An arginine on a β-strand, with a side chain long enough to pack against and a charged tip that can pair with acids, sits among the basic, aromatic and aliphatic residues of this site. The target was the bacterial small ribosomal subunit protein bS16, and the binder was a nanobody. All structures and binding outcomes here were computed, and none came from an experiment.

Target sequence: MAVKIRLQRAGTNKKPFYRIVAVDERKKRDGKFVEQLGRYQPIVDGEQFIINEEKLFRWLGNGAQPTHTIKQLLKKRGVWQKFKSKK

Starting nanobody: EVQLLESGGGLVQPGGSLRLSCAASGFSLSGYAVSWVRQAPGKGPEWVSGISVVIRSTIYADSVKGRFTISRDNSKNTLYLQMNSLRAEDTAVYYCARGKDEDENDLDHIDYRGQGTLVTVSS

A model of the two together, with the target as the first chain:
């Protein structure tokens, strides 16, 4: 089963809010996801990035593929490196 | 009508440099996730580099990081790929691509791409 970890837009153009979700590639429709893993809000002064690492690492370990944007977010926060160190 | 037109490909020696251009029309590059994708002869497509509107950053595949630089000139509505330290493995047709989703561009979510420009790296 091919699962992708991607952003799902939920906010407005002026105040974007994104869910970080696991999605089955066979069902590539908006609003349908297997599991929500976190959120990202690029235009706030507070906590911009929230991720459930337990859920994330489980999906990554099972072969889920992050989009290029998700991978970059994870690298910037050290989360990707943490996953790679744990195997 | 949405159009992407790549140019700047050619034959170059290993270690050489090329700059690819992608002229966009029918939409504004600044509003979309945009990327370069390449396809070597007999191989599947490979994502090379992109600009993400969401994280406001450039992103590179590990195979090209440090050698390639993606950039955008919004006044000319043109996307660029500066390729340095070229290797034989970089030989491919290079495509400029726009994603369906303003927020992400990956191989599965491309709605428009150009005809491509051939880059050949050969000694």
């Amino acid at each position: 089963m091919a699962v992708k970890i991607r952003l799902q837009r939920a906010g407005t153009n002026k105040k974007p809010f994104y869910r970080i979700v696991a999605v089955d590639e066979r069902k590539k429709r908006d609003g349908k996801f297997v599991e929500q893993l976190g959120r990202y809000q690029p235009i706030v002064d507070g906590e911009q990035f929230i991720i459930n690492e337990e859920k994330l690492f489980r999906w990554l370990g099972n072969g889920a593929q992050p989009t290029h944007t998700i991978k970059q977010l994870l690298k910037k926060r050290g989360v990707w490196q943490k996953f790679k160190s744990k195997k | 009508e949405v159009q992407l037109l790549e140019s700047g490909g050619g034959l170059v020696q290993p270690g050489g440099s090329l700059r690819l251009s992608c002229a966009a029309s029918g939409f504004s590059l600044s509003g979309y996730a945009v990327s370069w994708v390449r396809q070597a002869p007999g191989k599947g497509p490979e994502w090379v580099s992109g600009i993400s509107v969401v994280i406001r950053s450039t992103i590179y595949a590990d195979s090209v990081k440090g050698r390639f630089t993606i950039s955008r000139d919004n006044s000319k509505n043109t996307l660029y790929l500066q390729m340095n330290s070229l290797r034989a493995e970089d030989t491919a047709v290079y495509y400029c691509a726009r994603g369906k989703d303003e927020d992400e561009n990956d191989l599965d979510h491309i709605d428009y791409r150009g005809q491509g420009t051939l880059v050949t790296v050969s000694s």

Residues are numbered sequentially along each chain, without an antibody numbering scheme. In the starting model, that arginine, R6, and the target's K4 formed salt bridges with the nanobody's very acidic CDR3. The nanobody's CDR2 laid V54 and I55 across a largely hydrophobic target patch that included L7, Y18, Y40 and L73. Every swap was made in the nanobody, and each candidate was built on and compared with the best design so far, called the working design.

The first candidate was S57->Y in CDR2, where the serine only grazed the target's K76. It scored below the starting design and had no reliable modelled pose. There may have been too little room for a ring at this edge of the site.

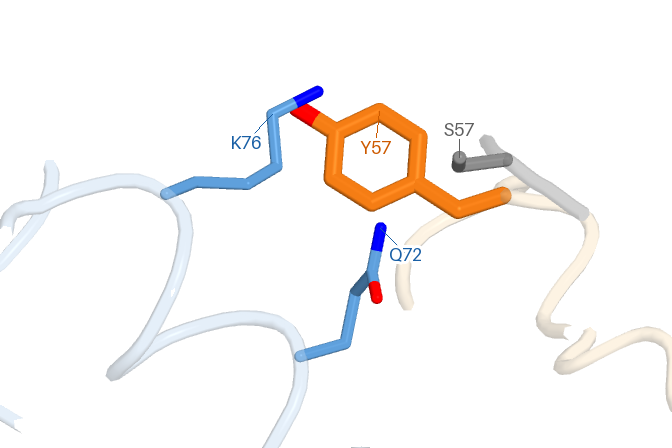
S57->Y near target Q72 and K76, with the old side chain in gray, the new one in orange and target residues in blue. In every panel, a dashed line is a polar contact in that particular model; some don't hold up in repeat predictions, and the text doesn't count them.

D108->S changed a CDR3 aspartate that formed a salt bridge with target K4 while lying close to the like charge of target E25. The swap was predicted to weaken binding greatly. No dependable pose emerged, but losing the salt bridge plausibly outweighed any relief from repulsion.

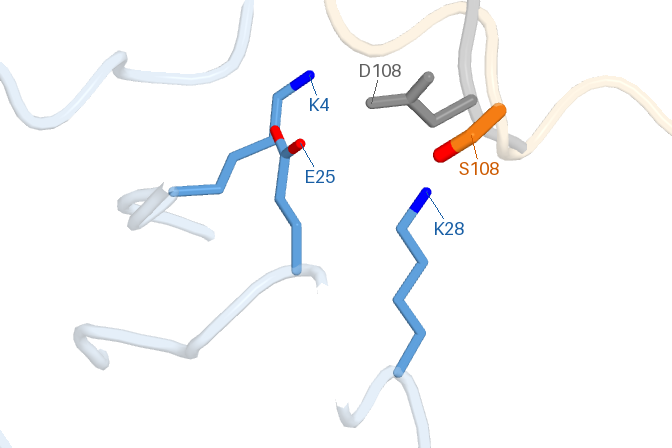
D108->S overlaid on the earlier pose, with target K4, E25 and K28.

D108->Y replaced the same partner of target K4 with a large aromatic residue. This candidate scored far below the working design and could not be placed with confidence. Bulk was apparently no substitute for charge.

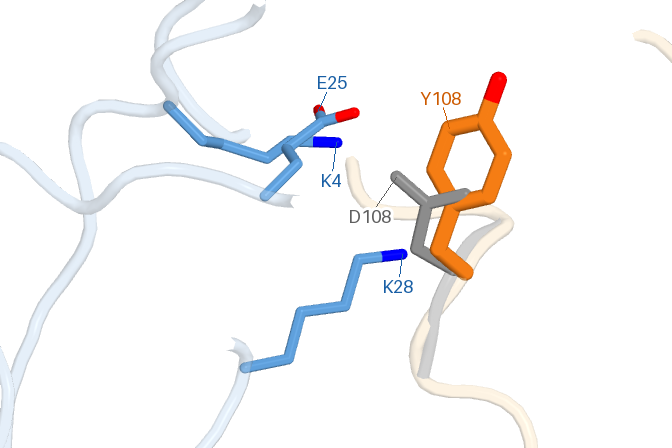
D108->Y superimposed on the earlier pose beside target K4, E25 and K28.

D108->N kept the shape of the aspartate facing target K4 but made it a neutral amide. It was predicted to diminish binding, and its pose was uncertain. Asparagine can form hydrogen bonds but not salt bridges, which suggested that the charge itself mattered.

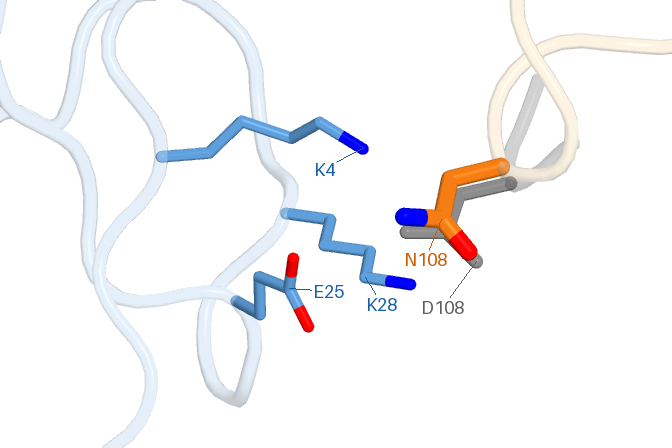
Target K4, E25 and K28 around D108->N, shown in the earlier pose.

One position along, H109->Y replaced a histidine that made only glancing contact with target R6. The swap was predicted to strengthen binding and became part of the working design. The tyrosine lay against target R6, E25 and T67 and hydrogen-bonded to E25. Elsewhere in CDR3, E104 traded its salt bridge with R6 for a hydrogen bond to target T69, and the backbone of N105 gained hydrogen bonds to target H68 and T69. A larger ring with a polar tip probably helped seat the loop.

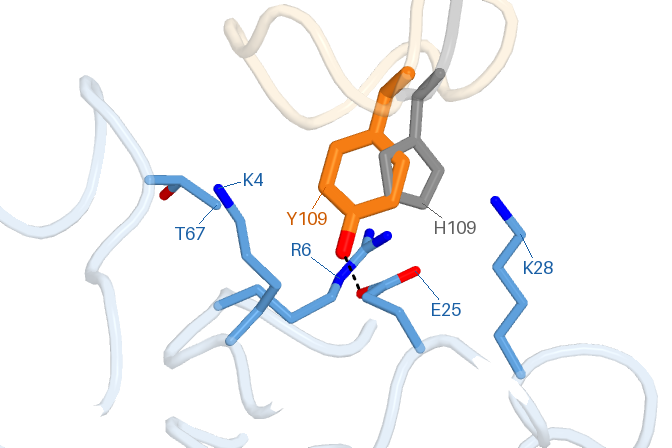
H109->Y with target K4, R6, E25, K28 and T67.

Back in CDR2, I59->Y altered an isoleucine that rested on the target's helical residues H68 and Q72. The candidate scored far below the new working design. It gave no trustworthy pose, so the idea that tyrosine was too bulky against the helix remained a guess.

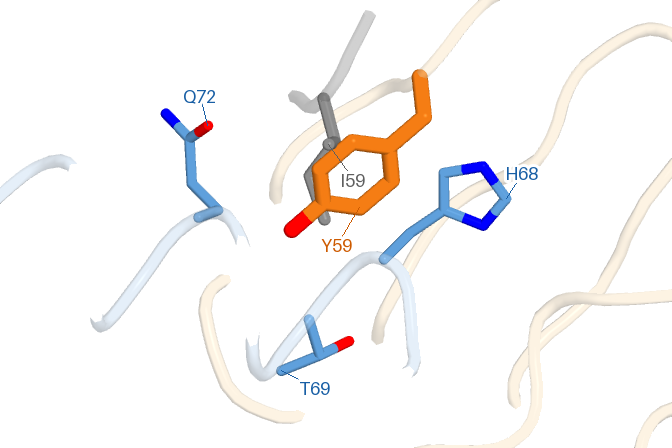
I59->Y beside target H68, T69 and Q72.

D103->T removed a CDR3 acid that, in the working design, formed a salt bridge with target R9 and leaned on target Y18. It was predicted to boost binding greatly and was carried forward alongside Y109. The threonine stayed against Y18 and hydrogen-bonded to target R6, while the nanobody's neighbouring E102 gained packing and a hydrogen bond with Y18.

There were costs as well. The nanobody's D62 and D101 lost their salt bridges to target K75 and R6, its E104 lost the bond to target T69, and its K65 came near the like-charged K75. A small neutral residue may have let this crowded run of acids settle more comfortably, although the contacts alone did not explain so large a gain.

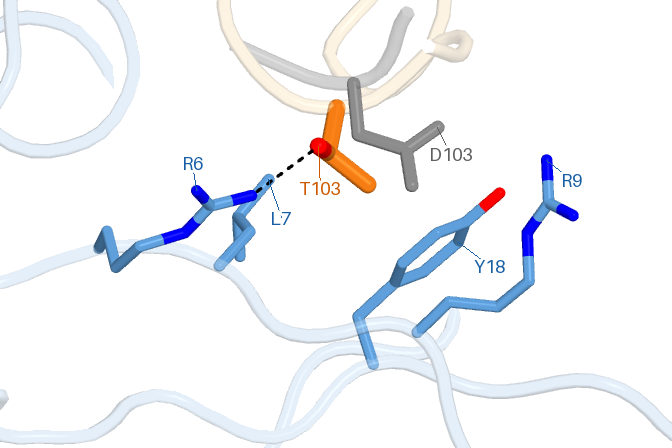
D103->T among target R6, L7, R9 and Y18.

I55->M put a flexible, unbranched side chain where the CDR2 isoleucine nestled among target Y40, T69, Q72 and L73. It scored below the working design. Methionine lost T69 but kept the rest, and the nanobody's S57 and T58 gained hydrogen bonds to Q72. Isoleucine's branched shape seemed to fit this patch more closely.

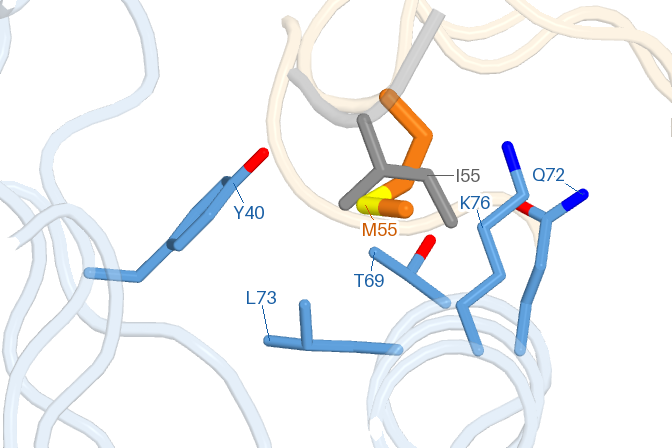
I55->M with target Y40, T69, Q72, L73 and K76.

S52->G removed a small CDR2 side chain that touched target T69. Binding was predicted to weaken. Glycine made no lasting contact with the target, and new contacts elsewhere, such as the nanobody's I55 against target K76, did not compensate. Lost packing or a floppier loop could have been responsible.

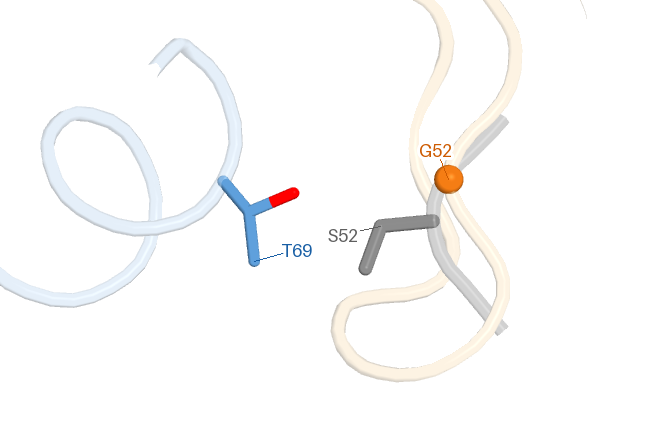
S52->G next to target T69.

T103->E placed a long acid where the threonine bonded to target R6 and lay against Y18. This candidate scored below the working design. Yet the glutamate looked well connected, with a salt bridge to R6, packing against target L7, R9 and Y18, and a hydrogen bond to the R9 backbone. Its neighbours may have paid the price: despite other gains in the loop, E102 lost its packing on Y18, and D106 lost its bond to the backbone of target H68.

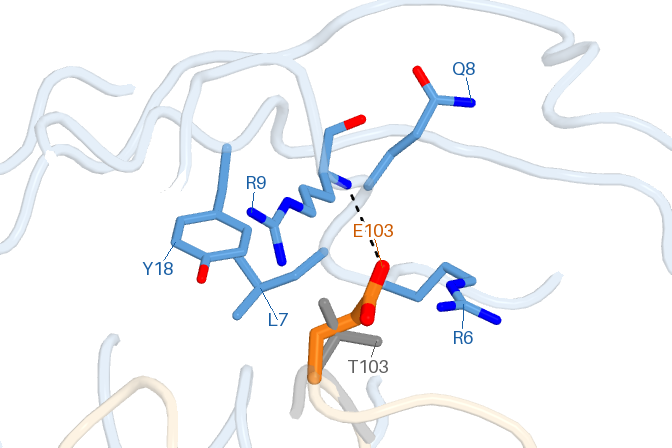
T103->E alongside target R6, L7, Q8, R9 and Y18.

D108->F exchanged the aspartate paired with target K4 for a nonpolar ring. The swap was predicted to diminish binding sharply. Phenylalanine settled against target E25, while the nanobody's Y109 lost its own packing there. The ring thus appeared to disturb a neighbour as well as forfeit the salt bridge.

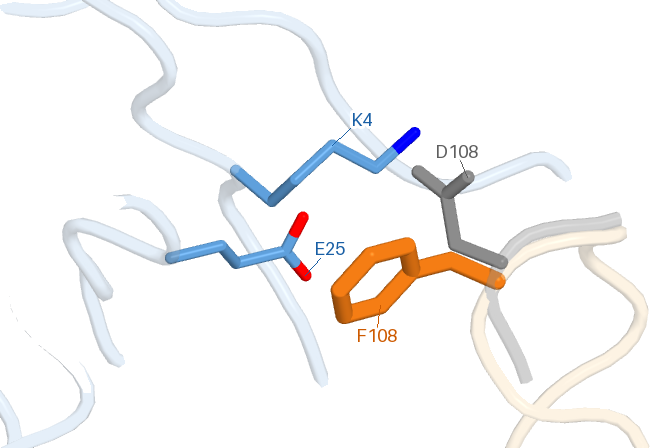
D108->F with target K4 and E25.

E102->Q neutralized a CDR3 glutamate that formed a salt bridge with target R9 and both touched and hydrogen-bonded to target Y18. It scored below the working design. Glutamine merely brushed R9 and no longer held Y18. Since the two side chains are nearly the same size, charge was probably what kept the glutamate in place.

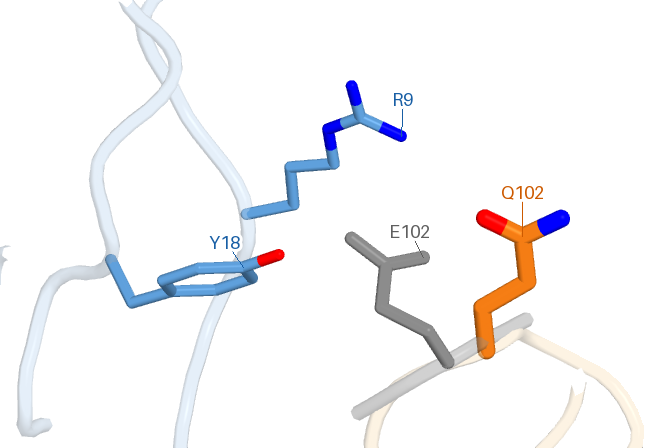
E102->Q near target R9 and Y18.

Y109->F took the hydroxyl off the tyrosine that lay against target R6 and E25 and hydrogen-bonded to the latter. The change was predicted to weaken binding. The ring still met R6 but let go of E25, and the nanobody's D108 now sat close to that acid. The hydroxyl likely supplied part of the tyrosine's advantage.

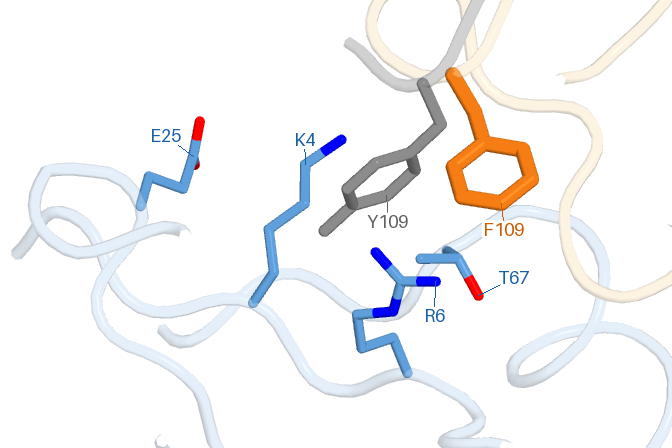
Target K4, R6, E25 and T67 around Y109->F.

I55->F brought an aromatic ring to the isoleucine's place among target Y40, T69, Q72 and L73. The candidate scored below the working design. Phenylalanine reached target L7 but gave up Q72, which instead bonded to the nanobody's S57 and T58. As with methionine, being hydrophobic did not seem to be enough without the matching shape.

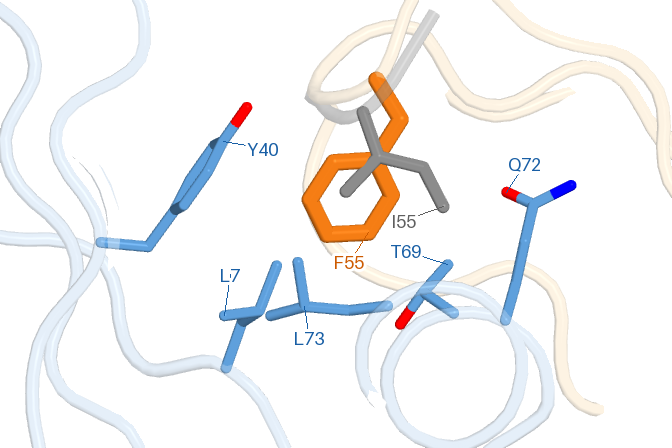
I55->F among target L7, Y40, T69, Q72 and L73.

D108->S came up again, now with T103 and Y109 in the loop and the aspartate still paired with target K4. It scored far below the working design. Serine only skimmed target E25, and the nanobody's Y109 lost its packing on E25 while gaining a hydrogen bond to target R6. The altered loop apparently still depended on an acid opposite K4.

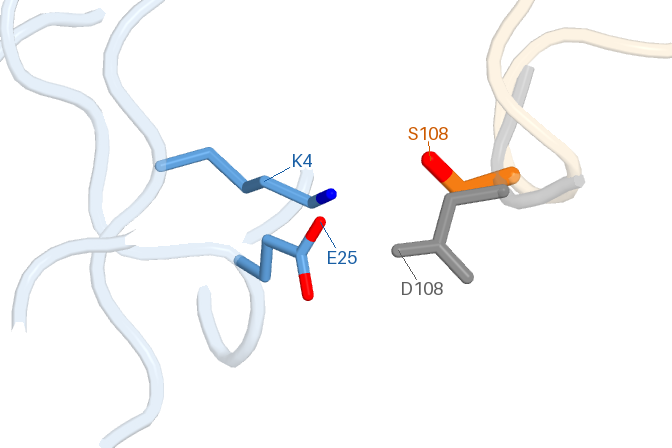
D108->S beside target K4 and E25.

E104->P changed a CDR3 glutamate that lay along target R6 and T67 and hydrogen-bonded to T67 and the backbone of target L7. It was predicted to weaken binding severely, and no convincing pose was found. Proline's side chain cannot make those bonds and also restricts the backbone, so either effect could have upset the loop.

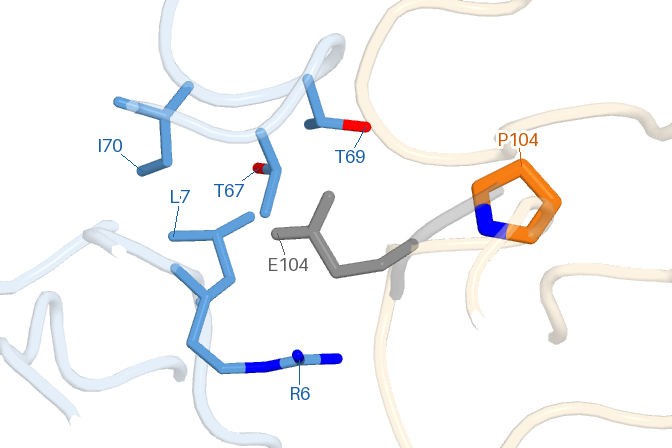
E104->P with target R6, L7, T67, T69 and I70.

V54->I added one carbon to the CDR2 valine that sat against target L7, Y18 and Y40. Predicted binding was essentially unchanged, and the working design kept valine. Isoleucine touched the same residues, suggesting that the extra carbon fitted but added little.

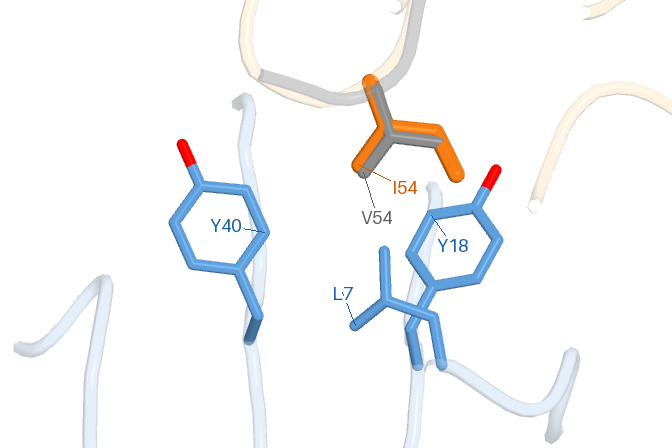
V54->I against target L7, Y18 and Y40.

Y109->D put a short acid in place of the ring that contacted target R6 and hydrogen-bonded to target E25. It scored about level with the working design, so tyrosine stayed. The aspartate formed a salt bridge with R6, which may have offset both the lost ring contacts and the approach of the nanobody's D108 to E25. Quite different chemistries seemed able to serve this position.

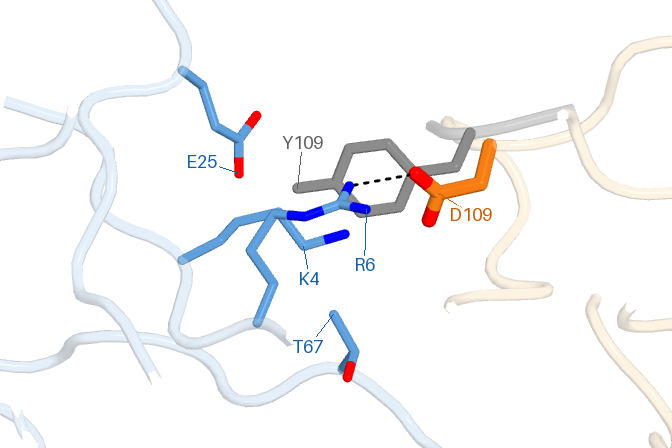
Y109->D near target K4, R6, E25 and T67.

I55->Q introduced a polar amide where isoleucine met target Y40, T69, Q72 and L73. The swap was predicted to diminish binding greatly and left the pose unresolved. Burying an amide against tyrosine and leucine would probably cost hydrogen bonds to water with little in return.

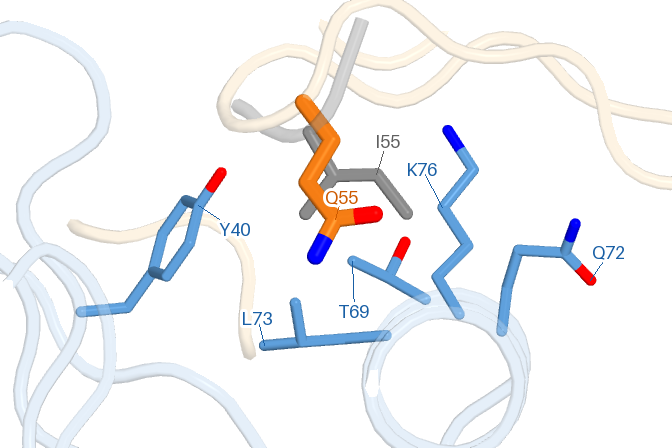
I55->Q overlaid on the earlier pose, with target Y40, T69, Q72, L73 and K76.

The best design overall was D103->T + H109->Y. It scored far above the start, and its interface was modelled with moderate confidence.

Final nanobody: EVQLLESGGGLVQPGGSLRLSCAASGFSLSGYAVSWVRQAPGKGPEWVSGISVVIRSTIYADSVKGRFTISRDNSKNTLYLQMNSLRAEDTAVYYCARGKDETENDLDYIDYRGQGTLVTVSS

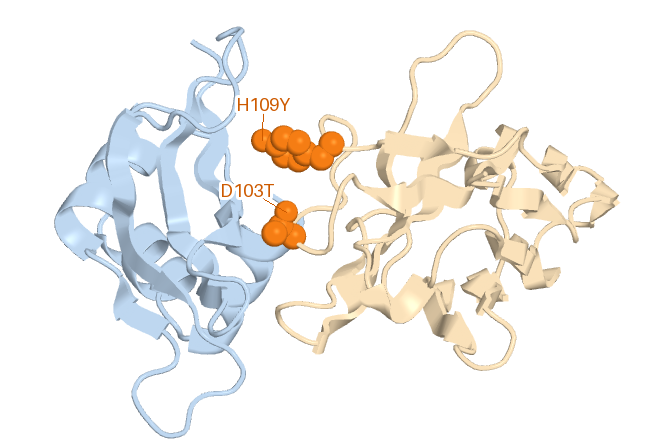
The whole final complex, with the target in pale blue, the nanobody in pale orange and the side chains that differ from the start as orange spheres.

Against this target, the predictions favored a CDR3 with acids in specific places. The clearest was D108 opposite target K4, where every neutral replacement scored lower. They also favored E102 against target R9 and Y18, and E104 against target R6, L7 and T67, though only proline was compared with the latter. The nanobody's D106 paired with K4 too, but was never varied. Within this acidic stretch, position 103 did better with a small, neutral threonine than with either acid. Position 109 did best with a side chain that made a polar link, either tyrosine to target E25 or aspartate to target R6.

In CDR2, the predictions favored compact, branched hydrophobic residues: valine or isoleucine at 54 against target L7, Y18 and Y40, isoleucine at 55 between Y40 and the helix, and isoleucine at 59 against target H68 and Q72. Serine at 52 added a contact with target T69. The swaps to avoid were aromatic rings at 55, 57 or 59, methionine or a polar amide at 55, glycine at 52, proline at 104, and those that removed the charge at 102 or 108.